# Reading an antibody interface with a DUF465 protein

The target is a DUF465 domain-containing protein from a Magnetococcales bacterium, possibly just one domain of it: MGINHAVNEELLENNYQYKKLHEEHSAAERALKEESLRPAVDTSKIAQLKRRKLQLADKMKSIDAAF

The starting binder is an antibody Fv, numbered sequentially along each chain: VH: EVQLVESGGGLVKPGGSLRLSCAASGFTFSDSRMHWVRQAPGKGLEWVSSINKGGDVAYYADSVKGRFTISRDNSGNSLFLQMNSLRVEDTAVYYCAREVRVKRGSGSSDVEINWGQGTLVTVSS VL: QSVLTQTPSASGTPGQRVTISCSGSRSNPGIRVFYWFQQFPGAAPQLLIYRTKPASSGVPARFSGSKSDTSASLAISGLRSEDEAHYYCAAIDYDRFTKVFGGGTKVTVL

Predicted structure:
């Protein structure tokens, strides 16, 4: 399931917490792609990374809604 | 044809209460952040309060925190300001303001702000 | 606690350039000065500039804005008598989601 959350560009530029969450989300996305391409995929690590992405997206959505 | 019409201003004694209303039309009210801004006679603008689109998160200037409550009714296209424990220094014209992010082409800002005409609140013995 | 310091007054003759400054406190670096409002006597304010862009195509080209982290400037080139008004800068505190106005600048056309 892909991410359906639209990035708030105003917050990305001006809110440090939102920017950090976006950077961490991007890092988790890269790590997920990298692990998925390995010959011996660690399915526990895949599940952990997917959960992490969702947590980060939820935090970003919460900040956006409050703004 | 965006319209914002404030009402509920008047004369009140210190310690009293007033409830301001702002009736909105000509736009999708629930897509806009809303603000109250005041201006004492002969003075500058002072931000008072803001509320998010959903109405569940509100922000206040330190000068009014604990005394004023902003709220909105999205189904009734209305914004409110409940003002309690009023002081002489709260005397001002109170403006309702709409703020929305828009997607525009090059050359123009990506924000719209619209103001009502204001309603006068006088706090005097 | 955030304070925006504006030039209190500015004046010029028709055709001159007038510049208004607005600066925020260095003690609050999260403040972003993004708004310029114009207010005529007896009327509600109107947005003139957001960041550095005009609010609409109706804003005369002689109005221009510039900004840095905690400061902003508004310039009126080719000053006209109809530009006589009060001008307010405003900022957002992106950590608290609060706003603040500058004290205002009265522009007089001589």
């Amino acid at each position: 399931m892909g991410i359906n959350h639209a990035v708030n560009e105003e917050l990305l530029e001006n809110n440090y917490q939102y920017k950090k969450l976006h950077e961490e989300h991007s890092a988790a996305e890269r790590a997920l792609k990298e692990e998925s391409l390995r010959p011996a995929v660690d399915t526990s690590k895949i599940a952990q990374l997917k959960r992490r992405k969702l947590q980060l997206a939820d935090k970003m959505k919460s900040i956006d809604a409050a703004f | 044809e965006v319209q914002l019409v404030e009402s509920g201003g008047g004369l009140v004694k210190p310690g009293g209460s007033l409830r301001l209303s702002c009736a909105a039309s000509g736009f999708t009210f629930s897509d806009s952040r809303m603000h109250w801004v005041r201006q004492a006679p002969g003075k500058g603008l002072e931000w008072v309060s803001s509320i998010n689109k959903g109405g569940d998160v509100a922000y206040y200037a330190d000068s009014v925190k604990g005394r004023f409550t902003i709220s909105r009714d999205n189904s009734g296209n209305s914004l409110f300001l409940q003002m309690n424990s009023l002081r002489v220094e709260d005397t001002a014209v109170y403006y309702c303001a709409r703020e929305v992010r828009v997607k525009r082409g090059s050359g123009s800002s990506d924000v719209e702000i619209n103001w009502g005409q204001g309603t006068l609140v006088t706090v005097s013995s | 606690q955030s304070v925006l310091t504006q030039t209190p007054s500015a004046s010029g003759t028709p055709g001159q350039r007038v510049t208004i400054s607005c600066s925020g406190s260095r003690s609050n670096p999260g403040i972003r000065v993004f708004y310029w409002f114009q207010q005529f006597p007896g009327a509600a304010p109107q947005l003139l500039i957001y960041r550095t862009k005009p609010a609409s195509s109706g804003v005369p080209a002689r109005f221009s804005g510039s900004k840095s982290d905690t400061s902003a400037s508004l310039a009126i080139s080719g000053l006209r008598s109809e530009d006589e008004a009060h001008y307010y800068c405003a900022a957002i505190d992106y950590d608290r989601f609060t706003k603040v106005f500058g004290g205002g600048t009265k522009v007089t056309v001589l």

All structures and binding effects here come from computation, and none has been measured at the bench.

The Fv spans two stretches of the target. At the end of the sequence, heavy-chain Arg33, Asn52 and Tyr59 hydrogen-bond to the backbone of target Phe67, Ala65 and Ala66, respectively. Light-chain Phe97 rests against target Leu11, Ile63, Ala66 and Phe67. On a helix near the beginning, target Glu10 and Glu13 form salt bridges with heavy-chain Arg101 and light-chain Arg51, respectively.

Each design makes several swaps in the parent, the best design so far. Residues labelled heavy-chain or light-chain, and all swapped residues, belong to the binder.

## Design 1

Heavy-chain Lys103→Gln changes a CDR-H3 residue with no steady contact. Light-chain Tyr94→Phe, in CDR-L3, removes the hydroxyl from a residue that hydrogen-bonds to target Glu10 and packs against Glu10, Asn14 and Phe67.

The modelled interface deteriorates, and the starting design remains the parent. Phe94 keeps the packing and adds target Leu11, but loses the hydrogen bond to Glu10. Gln103 finds no partner, so that loss may go uncompensated here.

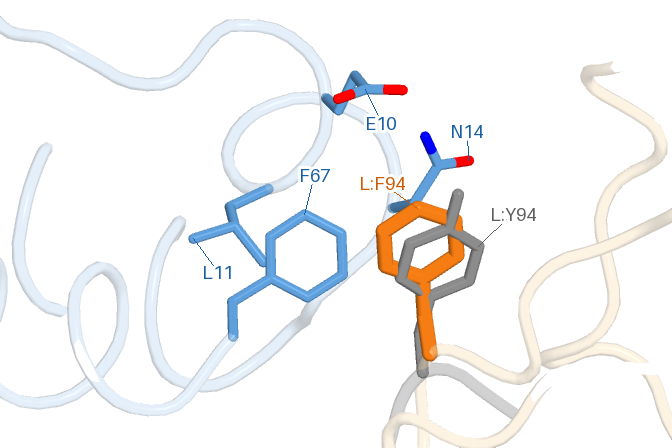
Light-chain Tyr94→Phe beside target Glu10, Leu11, Asn14 and Phe67, with the old side chain gray, the new one orange and the target blue. Here and below, any dashes link polar atoms that lie close in one sampled model; the text goes by what most predictions agree on, which may be fewer bonds.

## Design 2

The swaps are heavy-chain Ser109→Thr (CDR-H3) and light-chain Arg32→Leu (CDR-L1) and Asp95→Asn (CDR-L3). Of the old residues, only Arg32 reaches the target, grazing Asn14.

Again the modelled interface deteriorates, and the parent stands. Leu32 packs against target Asn14 while light-chain Phe34 loses that contact. Asn95 only brushes target Asn15 and Tyr16, and Thr109 is unengaged. These small shifts offer no clear explanation.

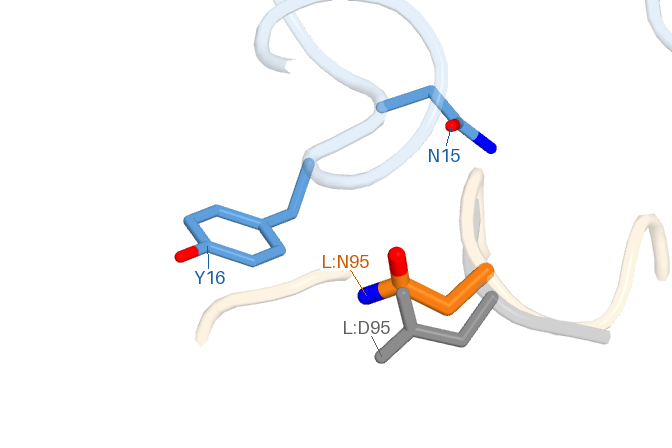
Light-chain Asp95→Asn near target Asn15 and Tyr16.

## Design 3

Four earlier swaps are combined: heavy-chain Lys103→Gln and Ser109→Thr, and light-chain Tyr94→Phe and Asp95→Asn. Among these positions, only Tyr94 holds the target in the parent, around Glu10.

The modelled interface improves, and this design becomes the parent. Gln103 hydrogen-bonds to the backbone of target Val7 and Glu9, and Thr109 packs against Glu10. The backbones of heavy-chain Ser106 and Gly107 also bond to target Glu9. Asn95 bonds to the backbone of target Asn14 and Tyr16, while Phe94 keeps its packing.

Neutral amides can both donate and accept hydrogen bonds, which suits exposed backbone. Yet all four swaps appeared in weaker designs, so the benefit probably depends on their combination.

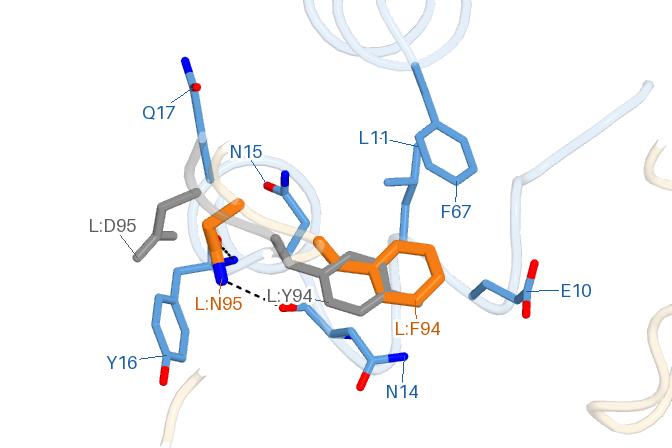
Light-chain Tyr94→Phe and Asp95→Asn among target Glu10, Asn14, Asn15, Tyr16 and Phe67.

## Design 4

Heavy-chain Asn52→Ser (CDR-H2) and Gln103→Thr shorten residues that bond to the target backbone, at Ala65 and at Val7 and Glu9, respectively. Light-chain Phe97→Ile (CDR-L3) replaces the ring lying against target Leu11, Ile63, Ala66 and Phe67.

The modelled interface deteriorates sharply, and the swaps are dropped. No reliable pose emerges. Shorter side chains may fall short of their partners, but the three effects cannot be separated.

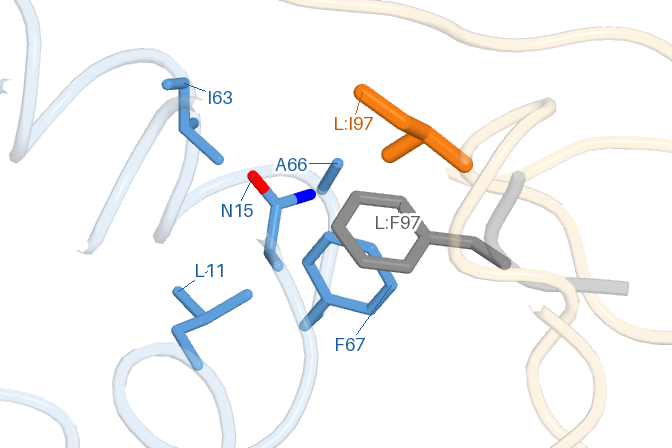
Light-chain Phe97→Ile with target Leu11, Ile63, Ala66 and Phe67.

## Design 5

Heavy-chain Tyr59→Trp (CDR-H2) alters a hydrogen-bond partner of the target's Ala66 backbone. Light-chain Tyr50→Thr alters a framework residue that, in this parent, bonds to target Glu10.

A large deterioration of the modelled interface leaves the parent in place. The binder cannot be positioned with confidence. Plausibly, neither replacement puts a donor where tyrosine holds its hydroxyl.

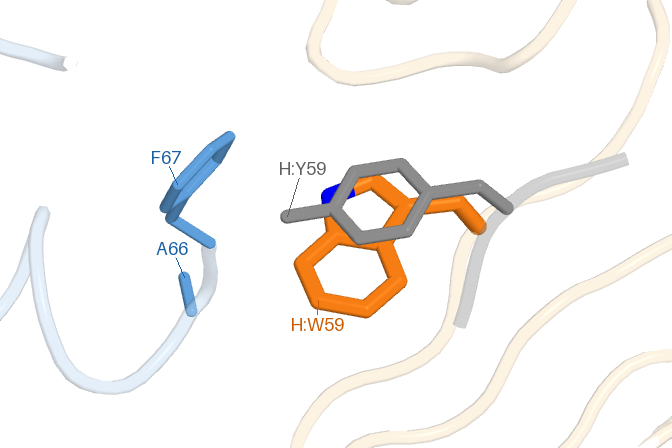
Heavy-chain Tyr59→Trp beside target Ala66 and Phe67.

## Design 6

Heavy-chain Ser106→Ala and Ser108→Gly remove hydroxyls from CDR-H3. Ser106 bonds through its backbone to target Glu9, which Ser108 only grazes.

The modelled interface is essentially unchanged, and the parent is kept. Neither new residue makes steady contact, and heavy-chain Gly107 also releases target Glu9. This part of the loop seems to contribute little.

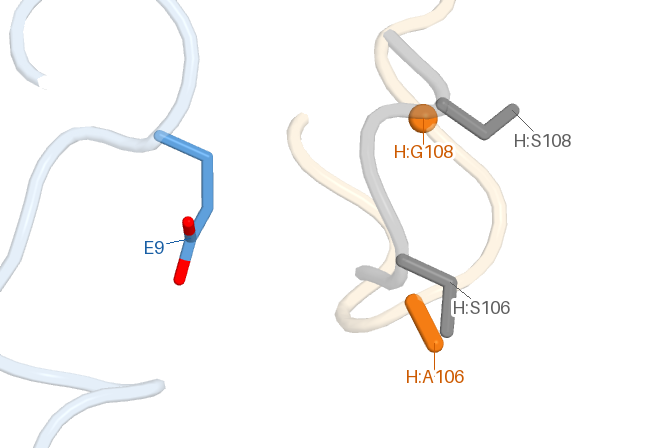
Heavy-chain Ser106→Ala and Ser108→Gly near target Glu9.

## Design 7

Heavy-chain Tyr59→Lys and Gly105→Phe accompany light-chain Phe97→Ile. Tyr59 bonds to target Ala66, Gly105 in CDR-H3 brushes Glu9, and Phe97 covers the hydrophobic patch around Leu11 and Phe67.

The modelled interface deteriorates severely, so nothing carries forward. With the pose uncertain, explanations are tentative: both aromatic rings beside target Ala66 are gone, and a bulky residue at 105 may disturb the loop.

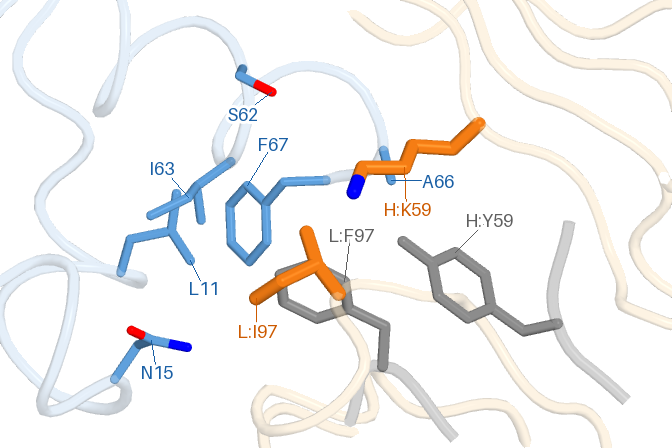
Light-chain Phe97→Ile and heavy-chain Tyr59→Lys around target Leu11, Ile63, Ala66 and Phe67.

## Design 8

Heavy-chain Arg33→Leu changes the CDR-H1 residue that packs against target Phe67 and bonds to its backbone. Heavy-chain Ser108→Phe enlarges a residue at the edge of target Glu9.

The parent survives, as the modelled interface deteriorates greatly and no dependable pose is found. Leucine lacks arginine's reach and hydrogen-bond donors, a likely cost, although Phe108 may also interfere.

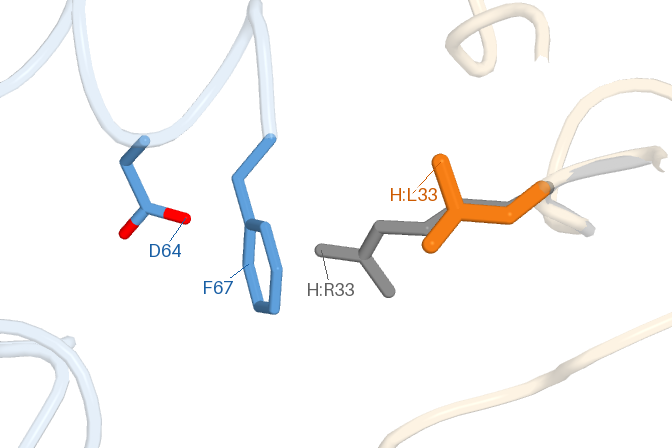
Heavy-chain Arg33→Leu, overlaid on the parent's pose, with target Asp64 and Phe67.

## Design 9

Heavy-chain Asn52→Tyr, Tyr59→Val and Gly107→Leu alter residues bonded to target Ala65, Ala66 and Glu9, respectively. Light-chain Ile92→Leu changes a CDR-L3 residue without steady contact.

Here the modelled interface deteriorates steeply, and the design is set aside. Its placement is unresolved. Valine's side chain cannot hydrogen-bond and tyrosine is much longer than asparagine, so both CDR-H2 links to the target backbone may be lost.

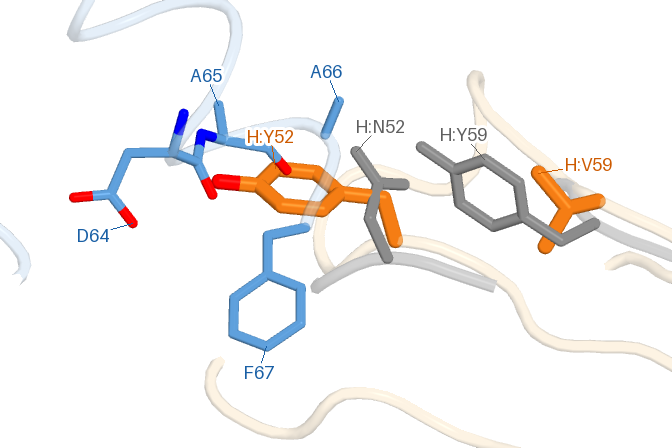
Heavy-chain Asn52→Tyr and Tyr59→Val, overlaid on the parent's pose, with target Asp64, Ala65, Ala66 and Phe67.

## Design 10

Heavy-chain Val102→Arg (CDR-H3) and light-chain Ile31→Ser (CDR-L1) make two hydrophobic positions polar. Neither old residue touches the target steadily.

The modelled interface improves, giving a new parent. Neither new residue engages the target either, and heavy-chain Ser106 loses its bond to target Glu9. The contacts do not explain the gain; an effect on loop shape or overall charge is possible.

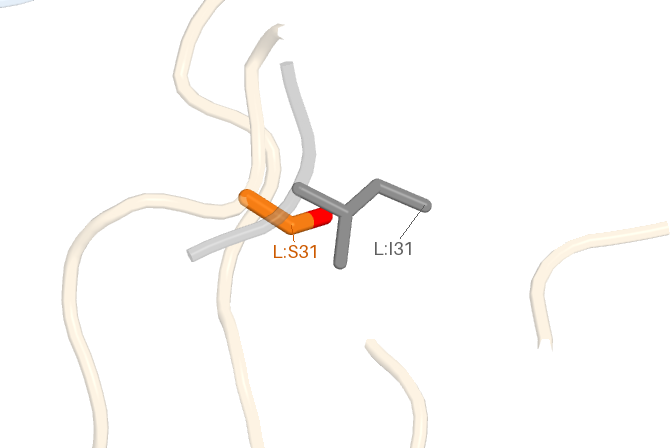
Light-chain Ile31→Ser, with no target residue close enough to draw.

## Design 11

Heavy-chain Gly105→Thr, beside target Glu9, joins light-chain Ile92→Gln, Asn95→Gly and Phe97→Val. Ile92 now packs against target Phe67, Asn95 bonds to the backbone of Asn14 and Tyr16, and Phe97 covers Leu11, Ala66 and Phe67.

The modelled interface deteriorates drastically, and the parent is retained. No pose is trustworthy. CDR-L3 gives up an amide and much hydrophobic surface at once, which probably undermines its hold.

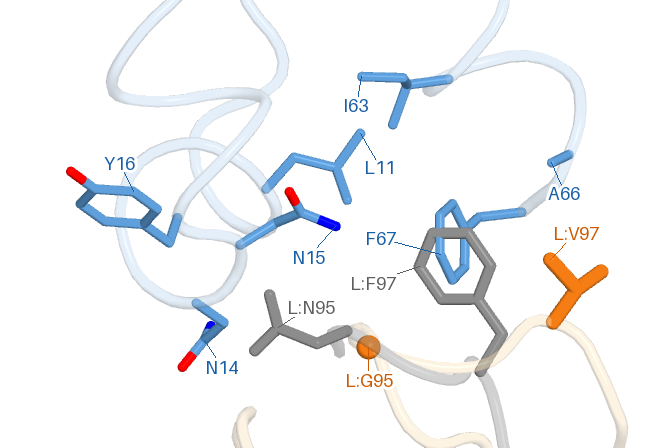
Light-chain Phe97→Val and Asn95→Gly with target Leu11, Asn14, Tyr16, Ala66 and Phe67.

## Design 12

Heavy-chain Arg101→Trp (CDR-H3) and light-chain Arg51→Asn (CDR-L2) replace the salt-bridge partners of target Glu10 and Glu13. Arg101 also packs against target Phe67.

The result is a large deterioration of the modelled interface, and both arginines stay. Trp101 packs against target Glu10 and Phe67, but Asn51 makes no steady contact and heavy-chain Gln103 releases target Val7. Packing apparently cannot replace charge pairing on this acidic helix.

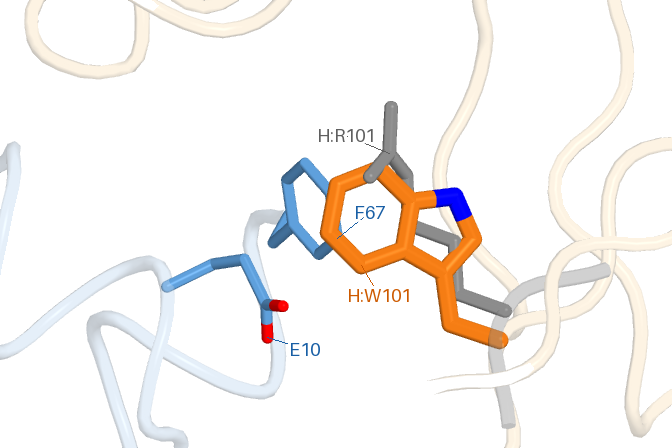
Heavy-chain Arg101→Trp against target Glu10 and Phe67.

## Design 13

Heavy-chain Arg33→Gly and Tyr59→Ala remove side chains bonded to the backbone of target Phe67 and Ala66. Heavy-chain Ser108→Asp and light-chain Val33→Leu (CDR-L1) change residues that skim target Glu9 and Asn14, respectively.

The modelled interface deteriorates markedly, leaving the parent unchanged. Leu33 packs against target Glu10 and Asn14, but none of the new heavy-chain residues holds contact. Losing the backbone bonds probably outweighs the added packing, and Asp108 may be repelled by target Glu9.

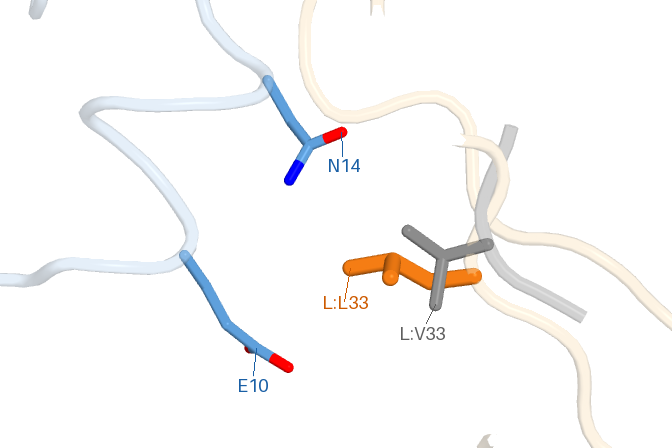
Light-chain Val33→Leu beside target Glu10 and Asn14.

## Design 14

Heavy-chain Gly107→Pro changes a residue whose backbone bonds to target Glu9. Light-chain Val33→Leu and Phe97→Tyr enlarge residues at target Asn14 and at the Leu11 patch, respectively.

The modelled interface deteriorates heavily, and these swaps are discarded. The pose shifts: Tyr97 leaves target Leu11 and Phe67 and lies against Ser62, Ile63 and Ala66, while Leu33 reaches Phe67. Pro107, which has no backbone NH, loses contact. New salt bridges to target Lys61 and Asp64 seemingly fail to offset lost backbone bonds at Ala65 and Phe67.

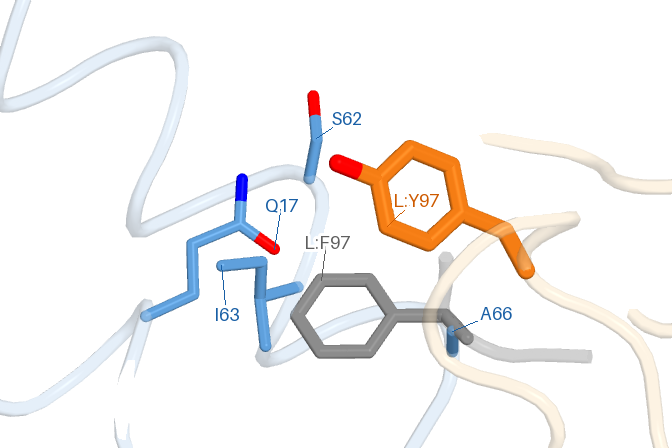
Light-chain Phe97→Tyr, with the parent overlaid on this design's pose, near target Gln17, Ser62, Ile63 and Ala66.

## Design 15

All the swaps are light-chain: Arg32→Leu, Ile92→Thr and, in CDR-L3, Lys99→Met. Ile92 packs against target Phe67, while the other two have no steady contact.

This time the modelled interface improves, and the design takes over as parent. Thr92 only grazes target Phe67, Leu32 and Met99 stay unengaged, and light-chain Phe94 gains packing against target Leu11. CDR-L3 may settle better, though no single swap can be credited. Leu32 also appeared in the weaker Design 2, so context may matter.

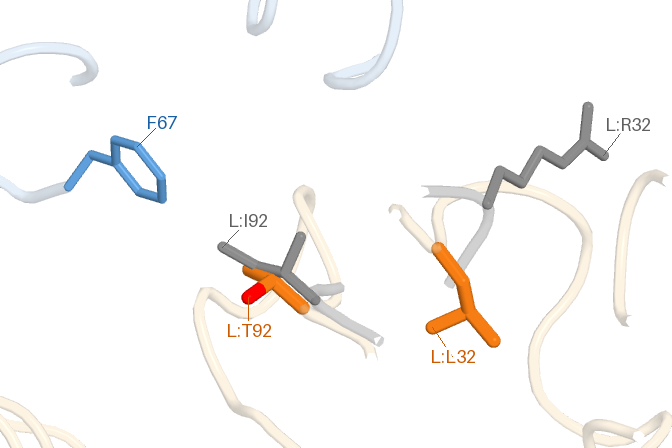
Light-chain Ile92→Thr and Arg32→Leu, with target Phe67.

## Design 16

Heavy-chain Val57→Phe enlarges a CDR-H2 residue resting on target Ala66. Light-chain Val33→Asn puts an amide where valine brushes target Asn14.

The modelled interface holds about level, so the parent stays. Phe57 still rests on target Ala66, and Asn33 lightly touches Glu10 and Asn14. Both positions seem to have room for these side chains without profiting from them.

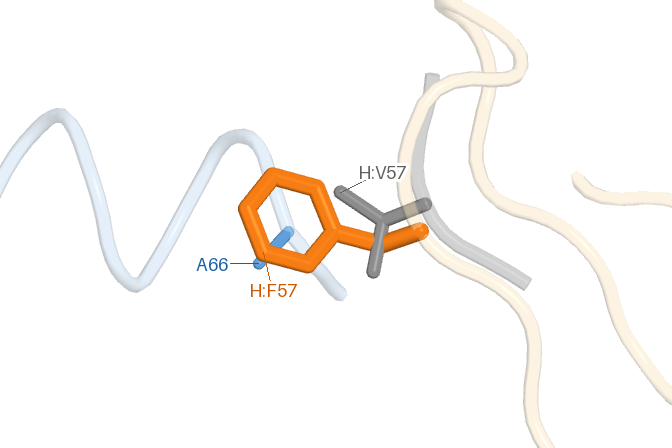
Heavy-chain Val57→Phe beside target Ala66.

## Design 17

Heavy-chain Tyr59→Trp and light-chain Phe97→Tyr keep both positions aromatic. Tyr59 bonds to the backbone of target Ala66, and Phe97 packs against Leu11, Ile63, Ala66 and Phe67.

The modelled interface deteriorates substantially, and neither swap is kept. Trp59 packs against target Ala66 and Phe67 without the hydrogen bond. Tyr97 bonds to target Asn15 but retains only Phe67 from its patch. As in Design 14, a hydroxyl at 97 seems ill suited to this hydrophobic site.

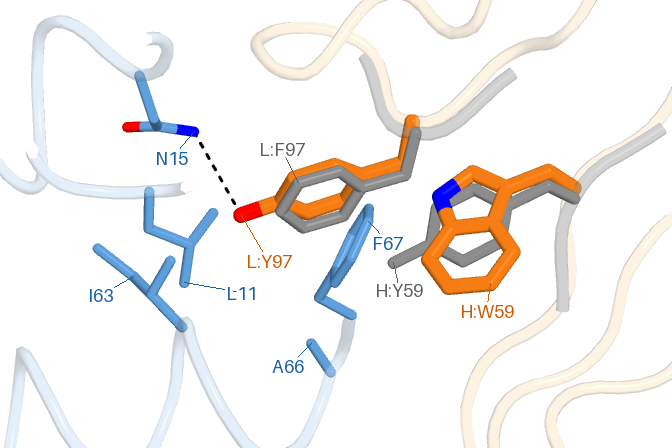
Light-chain Phe97→Tyr and heavy-chain Tyr59→Trp with target Leu11, Asn15, Ile63, Ala66 and Phe67.

## Design 18

Heavy-chain Val57→Thr adds polarity beside target Ala66. Light-chain Phe97→Gly removes the ring from the target's hydrophobic patch.

The modelled interface deteriorates strongly, and the parent remains. Thr57 preserves its packing, whereas Gly97 scarcely reaches target Phe67. Heavy-chain Arg101 and light-chain Phe94 lose some packing too. The missing ring is the likelier cause.

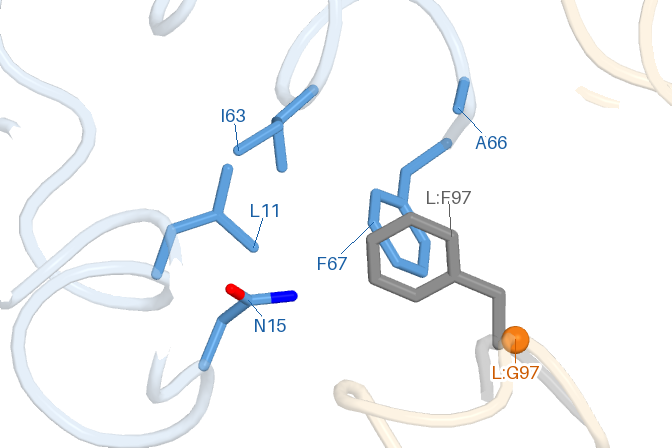
Light-chain Phe97→Gly with target Leu11, Ile63, Ala66 and Phe67.

## What this target wants from a binder

The best overall is Design 15, which accumulates the swaps of Designs 3, 10 and 15. Its modelled interface is confidently placed and far better than the starting one.

Its sequence is: VH: EVQLVESGGGLVKPGGSLRLSCAASGFTFSDSRMHWVRQAPGKGLEWVSSINKGGDVAYYADSVKGRFTISRDNSGNSLFLQMNSLRVEDTAVYYCAREVRRQRGSGSTDVEINWGQGTLVTVSS VL: QSVLTQTPSASGTPGQRVTISCSGSRSNPGSLVFYWFQQFPGAAPQLLIYRTKPASSGVPARFSGSKSDTSASLAISGLRSEDEAHYYCAATDFNRFTMVFGGGTKVTVL

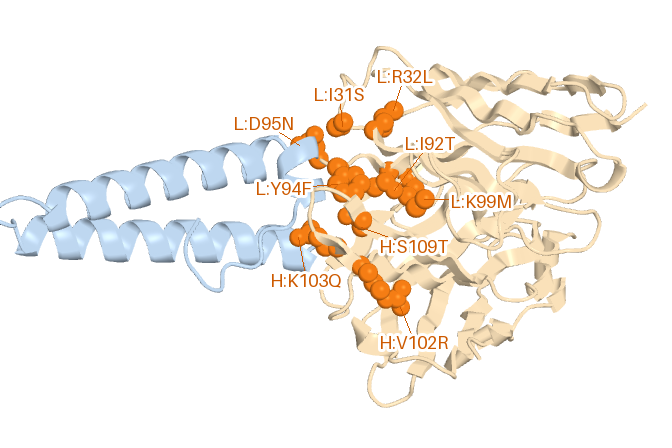
The final complex, with the target pale blue, the binder pale orange and side chains that differ from the start as orange spheres.

The predictions favor hydrophobic rings at light-chain 94 and 97, covering target Leu11 and Phe67. Phe97 looks especially important: every design placing Ile, Val, Gly or Tyr there fares far worse, although always alongside other swaps.

They also favor well-placed hydrogen bonds to the target backbone. Heavy-chain Asn52 and Tyr59 serve target Ala65 and Ala66. The amides of heavy-chain Gln103 and light-chain Asn95, introduced together with Phe94 and heavy-chain Thr109, serve the stretch from target Val7 to Tyr16. Heavy-chain Arg33 is worth keeping too, though it ends up only packing against target Phe67.

For target Glu10 and Glu13, the predictions favor positive charge from heavy-chain Arg101 and light-chain Arg51, supported by the hydroxyl of light-chain Tyr50.

Heavy-chain 57, 106 and 108 and light-chain 33 tolerate some changes without predicted gain. The changes to avoid are shrinking or adding polarity to light-chain Phe97, trading the CDR-H2 backbone bonds for bulk, and neutralizing the arginines that face the acidic helix.